Student: A lone tryptophan sits among phenylalanines and arginines at this site on bacterial holo-[acyl-carrier-protein] synthase, the target of a 64-residue minibinder.

The target sequence: MIIGIGVDIVNVSRLKASVERFGDRFLKRVFTARELQDCLGNANQFEKLAARFAAKEAVVKAIGIGLRNGITWQDVEVRNDGMGKPEIHSYGKCKQMLHVLSVSRMHVSLSHDTDTAIAMIVLEKKTY

The starting binder: DEEEDDEEIFERYLAANDEGDDLLDAIALPLIVGLSPEQKAELKKMTPEQVRAFFIRAYYERFQ

The predicted pose of the binder on its target:
Amino acid sequence: MIIGIGVDIVNVSRLKASVERFGDRFLKRVFTARELQDCLGNANQFEKLAARFAAKEAVVKAIGIGLRNGITWQDVEVRNDGMGKPEIHSYGKCKQMLHVLSVSRMHVSLSHDTDTAIAMIVLEKKTY
Amino acid sequence: DEEEDDEEIFERYLAANDEGDDLLDAIALPLIVGLSPEQKAELKKMTPEQVRAFFIRAYYERFQ
């Protein structure tokens, strides 16, 4: 049963401007060390970061996460599996919230074009 | 200039007299970058508490 859907669009140029303006104050507040290692230094680094940020924002929308829950943006980590397919790993308070909501699967799809990155999240709970 | 305005707004945001929130602190940065020059000028006239209230409202408008 689908219990939540989130979609988010991130402007790549604005993400890039945020990195240029604030550097590690932005990057390290949003991205895990693994995400930064996977993205920085690549030709498409800002598109990759923007897609991951869109995924994190889409998770927040799908759950309806409020402020002061102890959740951080790093609690949602985007990885690629052995086939290069994106997947979401959750940590900390976000993982606890997903467990309380009985989320059994989280599906993600990422896309980008020119100056736009998009992520879609579908939350499922197991039905009996 | 734009860079100085953005830093001033963020410093004012951080100076608010309340408990921080990791989600809000992080997204305040790209939100500041995306503001119009008129919006930045308005925020520069606000108290730290008013600036933080602006970003709290922006968070819920975006994610609720």

How do they meet?

Tutor: The structures and binding effects here, however plausible, are computed rather than measured. That tryptophan, Trp73, joins target Phe22, Phe26 and Phe53 under the binder's second helix. The first helix faces target Arg21 and Arg25, while the fourth reaches target Leu67, Val60 and Glu57. Each step is compared with the working design, the best so far.

Student: True or false: a variant with E3D, L24G and F63W would outperform the starting binder.

Tutor: False, it is predicted to do far worse. Originally, binder Glu3 rests against target Arg21, Leu24 against Leu67, and Phe63 against Glu57, Val60, Lys61 and Trp73. The variant has no reliable placement. Glycine removes a hydrophobic side chain and tryptophan may crowd its neighbours, but the effects cannot be separated.

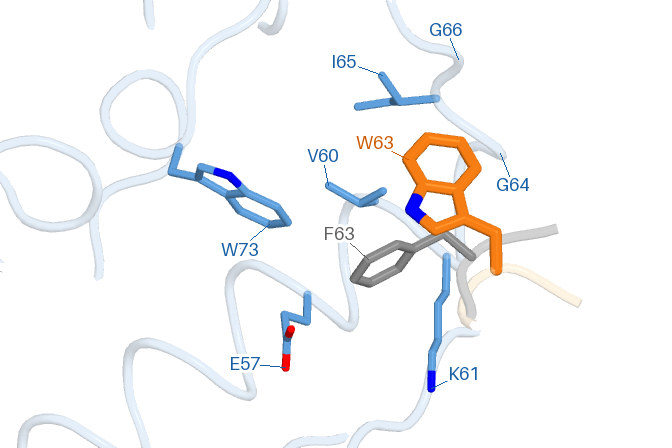
F63W laid onto the starting pose, old side chain gray and new orange, with target Glu57, Val60, Lys61 and Trp73 in blue. These views use one predicted model apiece and draw its polar contacts as dashes; the description keeps to bonds found in a majority of the models.

Student: If we swap in E3A, A26K and L29I, does the binder hold on any differently?

Tutor: Yes, its predicted hold is much weaker. Besides Glu3's contact, this disturbs the second helix, where Ala26 meets target Arg29 and Trp73, and Leu29 meets target Phe22 and Phe26. No convincing complex emerges. A long, positive lysine beside an arginine is one possible cause.

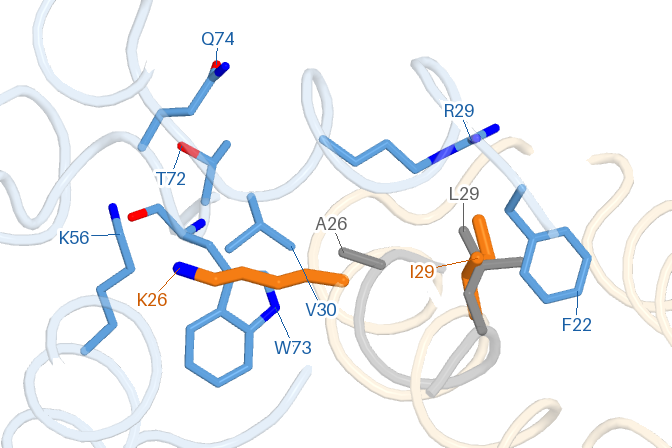
A26K and L29I laid onto the starting pose, with target Phe22, Arg29 and Trp73.

Student: Does D22H give better affinity?

Tutor: No, much poorer predicted affinity. Early in the second helix, histidine lies against target Thr72 as aspartate does, and its backbone gains a hydrogen bond to Trp73. Nearby packing shifts, without clearly explaining the drop. Losing a negative charge beside this arginine-rich surface may matter.

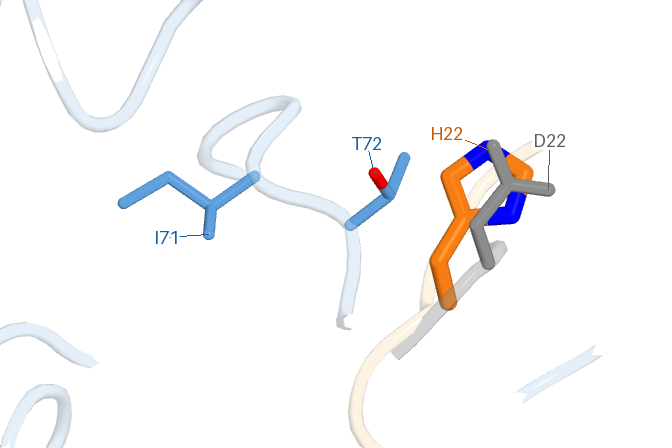
D22H with target Ile71 and Thr72.

Student: In what direction, if any, would E3Q, E7I and Y59I move binding?

Tutor: Sharply downward, in the prediction. Binder Gln3 still meets target Arg21, but Ile7 cannot keep the salt bridge to Arg25. On the fourth helix, Tyr59 covers target Gly66 and Leu67 and hydrogen-bonds to Ile65's backbone, whereas isoleucine only grazes Leu67. Several losses could contribute.

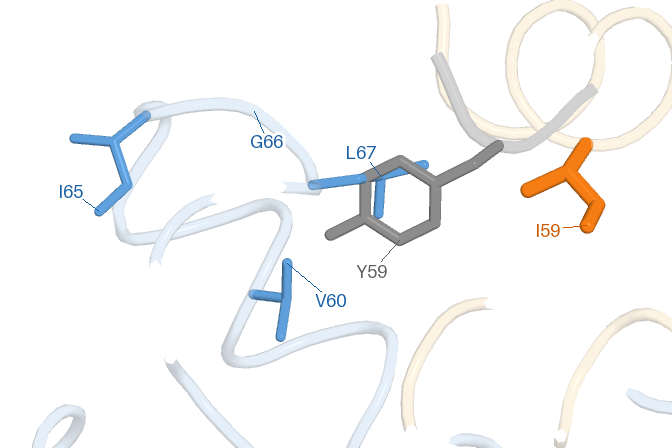
Y59I with target Ile65, Gly66 and Leu67.

Student: Do Y59H, F63L and Q64H improve complementarity?

Tutor: No, modelled binding worsens greatly. The binder's terminal Gln64 has little contact to lose, but Tyr59 and Phe63 supply much of the fourth helix's packing. Smaller side chains may leave gaps there, though the variant cannot be placed with confidence.

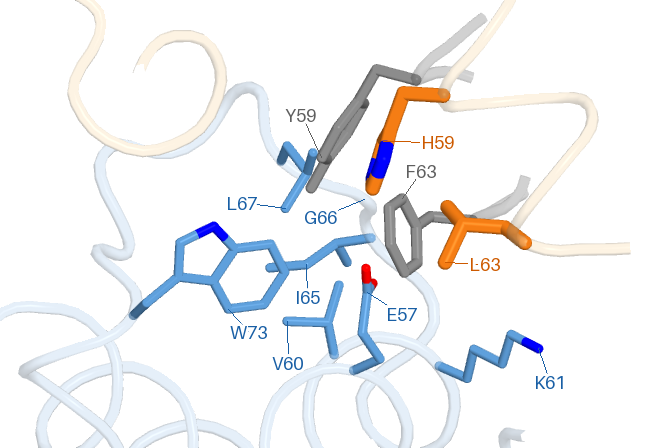
F63L and Y59H with target Val60, Lys61, Leu67 and Trp73.

Student: True or false: relative to the working design, V33S would favor binding.

Tutor: False; it is expected to disfavor binding strongly. Val33, on the second helix, nestles against target Ala17, Ser18 and Phe22. With a small, polar serine, no dependable bound arrangement appears. Since this change comes alone, it suggests that the spot needs nonpolar packing.

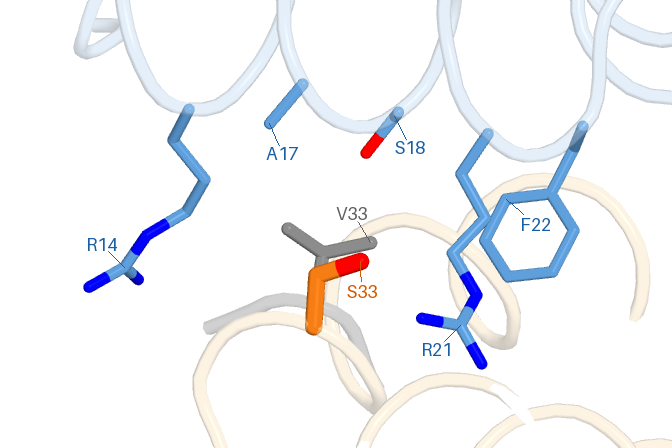
V33S with target Ala17, Ser18 and Phe22.

Student: Would a variant with E19Y, P30L and V33Q outperform the working design?

Tutor: No, it is predicted to fall far short. The binder's loop loses Glu19's salt bridge to target Arg68. At binder position 30, proline meets target Phe26 and Phe53, while leucine reaches Arg14, Leu15 and Phe53. Binder Gln33 keeps target Ala17 and Ser18 but loses Phe22. Polarity at 33 may again hurt, and leucine's own effect is unknown.

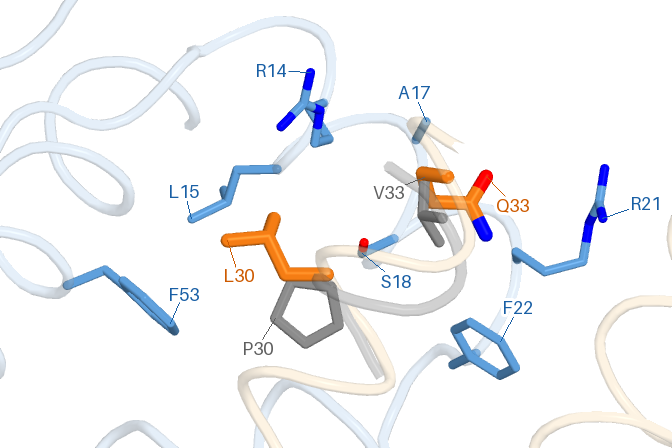
V33Q and P30L with target Arg14, Leu15, Phe22 and Phe53.

Student: With E3Q, A26G and L29M, does the hold change?

Tutor: Yes, the modelled binder holds on better. Its Met29 keeps leucine's contacts with target Phe22 and Phe26 and adds Arg25, while its Gln3 and Gly26 now only brush the surface. Binder Asp25 gains contact with target Arg29, and Asp22's backbone bonds to target Trp73. Flexible methionine and tiny glycine may help the second helix settle, though no change earns the credit alone. All three enter the working design.

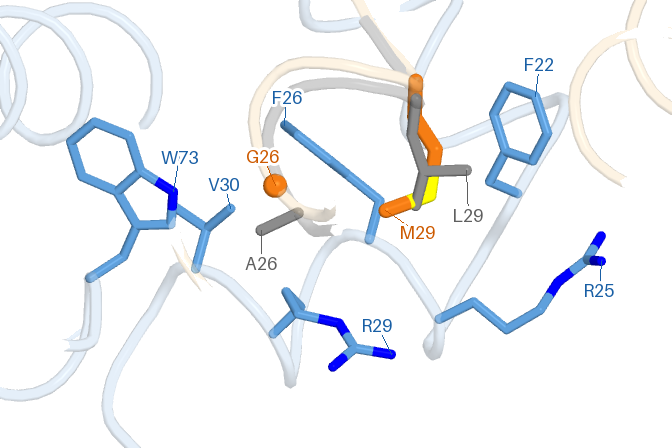
L29M and A26G with target Phe22, Arg25, Phe26 and Trp73.

Student: Do V33K, G34D and I56V bring better affinity?

Tutor: No, computed affinity is far poorer. Beforehand, binder Val33 touches target Ala17 and Phe22, Gly34 skims Arg14, and Ile56 meets Leu67. The variant's position is uncertain, but a charge replacing Val33 fits the suspected need for nonpolar packing.

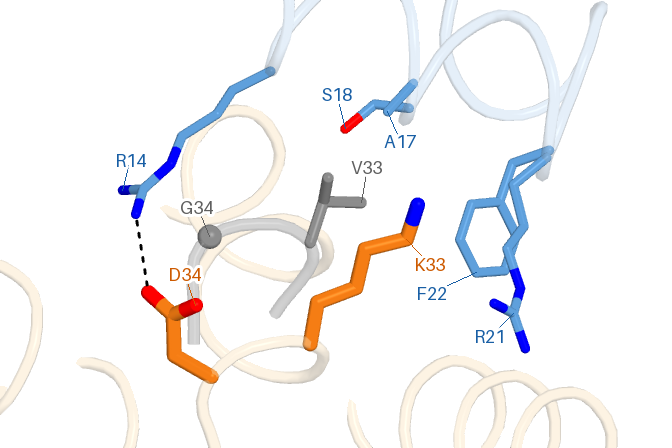
V33K and G34D with target Arg14, Ala17 and Phe22.

Student: Which way, if any, would G26F, R62Y and F63Q move binding?

Tutor: Steeply downward, by prediction. The new phenylalanine reaches target Trp73, which glycine hardly contacts. However, binder Tyr62 replaces salt bridges to target Asp8 and Glu57 with packing and a hydrogen bond to Asp8. Binder Gln63 bonds to Glu57 but abandons target Val60 and Trp73. The new bonds may not repay the lost charge pairing and hydrophobic cover.

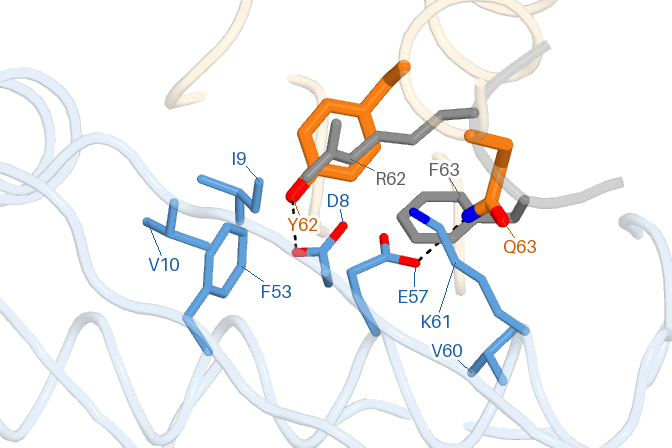
R62Y and F63Q with target Asp8, Glu57, Val60 and Lys61.

Student: Does G34Q improve the fit at the interface?

Tutor: No, predicted binding worsens. Glutamine on the second helix leans on target Arg14 and hydrogen-bonds to it, where glycine scarcely reaches. Elsewhere, binder Tyr59 loses target Ile65 and Gly66. The cause is unclear, but an added hydrogen bond is evidently no guarantee.

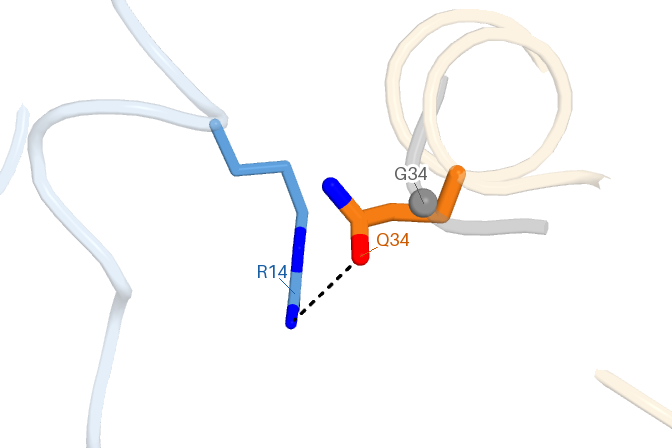
G34Q with target Arg14.

Student: True or false: M29Y, V33D and Y59L would favor binding.

Tutor: False; they are predicted to disfavor it heavily. Binder Met29 and Val33 both cover target Phe22, and Tyr59 covers target Leu67. With all three replaced, no trustworthy pose remains. Burying aspartate at 33 could be costly, although the other changes may share the blame.

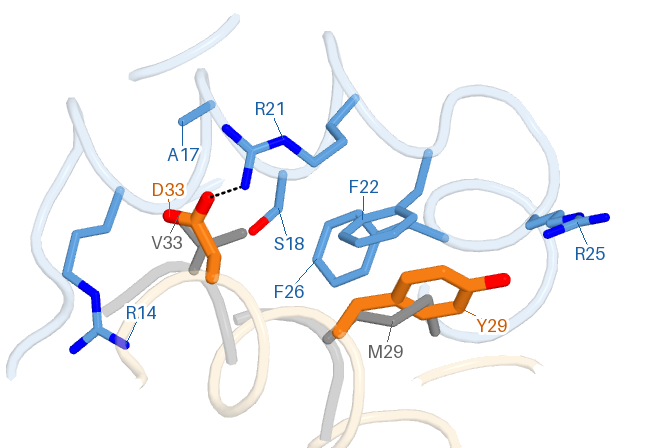
M29Y and V33D with target Ala17, Phe22, Arg25 and Phe26.

Student: True or false: the Q3Y, E7V and G20D variant would outperform the working design.

Tutor: False, the two roughly tie in the prediction. Binder Tyr3 meets target Arg21 more fully than glutamine does, and loop position 20 makes no lasting contact either way. Val7 gives up the salt bridge to target Arg25, but binder Glu11 forms one, perhaps compensating. These changes are not kept.

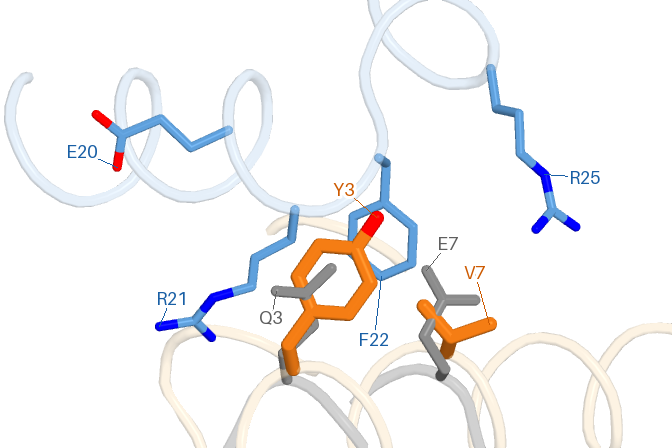
E7V and Q3Y with target Arg21, Phe22 and Arg25.

Student: If we swap in L23Y, L24V and I56N, is the hold any different?

Tutor: Yes, the binder loses much of its modelled hold. Its Tyr23 retains target Trp73 and meets Val60, but lacks leucine's packing with Ile65, Ile71 and Thr72. Binder positions 24 and 56 both leave target Leu67 for Arg68. Uncovering those hydrophobic residues is a plausible cost.

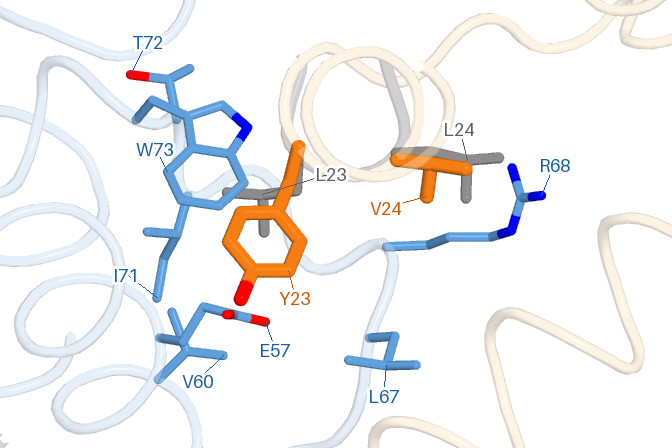
L23Y and L24V with target Leu67, Arg68, Ile71 and Trp73.

Student: Does I56V alone give better affinity?

Tutor: No, predicted affinity is about equal. Valine is a carbon smaller yet still reaches target Leu67 from the fourth helix. That points to V33K or G34D as the trouble when they accompany it. The working design keeps Ile56.

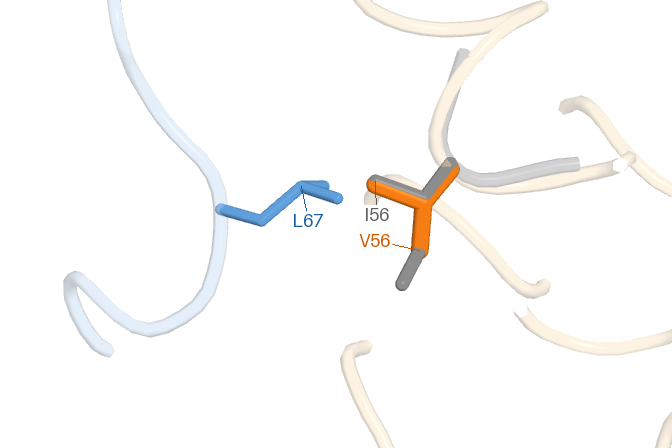
I56V with target Leu67.

Student: Where, if anywhere, would D22N move binding?

Tutor: Downward, as modelled. In the working design, Asp22 now forms a salt bridge with target Arg29. Asparagine has a similar shape and keeps the contacts with target Thr72 and Trp73, even adding a hydrogen bond, but lacks the charge. Together with D22H, this suggests that the negative charge matters.

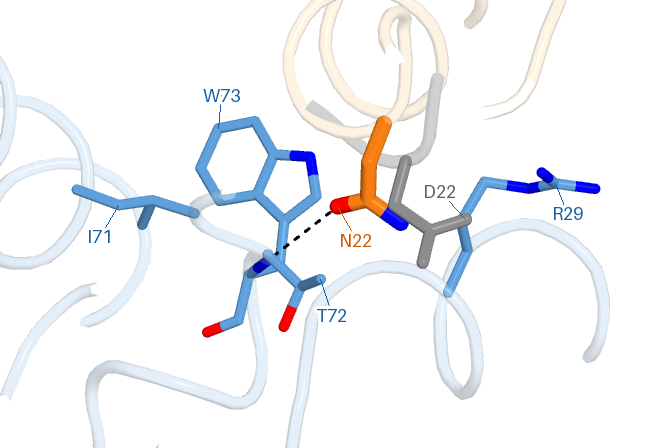
D22N with target Arg29, Thr72 and Trp73.

Student: Does E11D improve complementarity?

Tutor: No, computed binding is essentially unchanged. On the first helix, aspartate forms a salt bridge with target Arg25, which Glu11 only skirts. Meanwhile, binder Glu19 loses its bridge to target Arg68. Such exchanges may cancel out, and Glu11 stays.

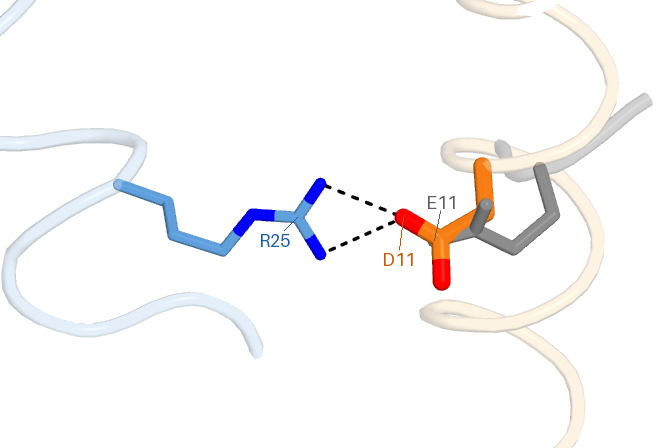
E11D with target Arg25.

Student: True or false: relative to the working design, P30F would favor binding.

Tutor: True, predicted binding improves. Here the second helix's proline rests only on target Phe26. Phenylalanine instead spans target Val10, Arg14, Leu15 and Phe53, and its backbone hydrogen-bonds to Arg14. The ring probably fills hydrophobic space beyond proline's reach, and removing proline may also relax the helix. This change is kept.

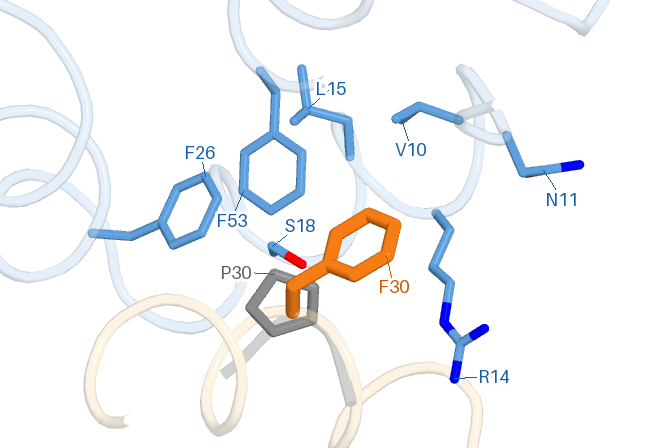
P30F with target Val10, Arg14, Leu15 and Phe53.

Student: Which design comes out best overall?

Tutor: The one carrying E3Q, A26G, L29M and P30F. It is predicted to bind better than the start, with a confidently modelled interface.

Its sequence: DEQEDDEEIFERYLAANDEGDDLLDGIAMFLIVGLSPEQKAELKKMTPEQVRAFFIRAYYERFQ

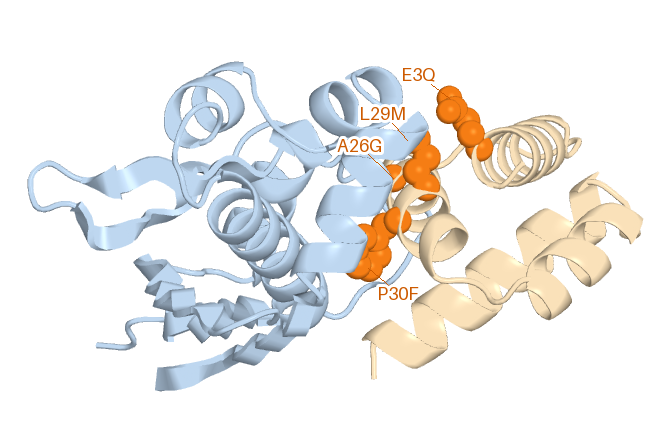
The final complex, target pale blue and binder pale orange, with side chains that differ from the start as orange spheres.

Student: So what does this target want from a binder?

Tutor: The predictions favor a nonpolar face on the second helix. Single changes support Phe30, reaching target Leu15 and Phe53, and Val33, beside target Ala17 and Ser18. Binder Met29 and Gly26 have support only as part of a group. Binder Leu23 covers target Trp73, Leu24 and Tyr59 cover Leu67, and Phe63 covers Val60. These hydrophobic side chains look worth keeping, though none is changed alone. Binder position 56 accepts isoleucine or valine.

Around that face, the predictions favor complementary charges: binder Asp22 for target Arg29, an acid at 7 or 11 for target Arg25, and probably Arg62 for target Asp8 and Glu57. They argue against polar or charged residues at binder position 33, neutralizing 22, glutamine at 34 and, less certainly, shrinking the aromatics at 59 and 63.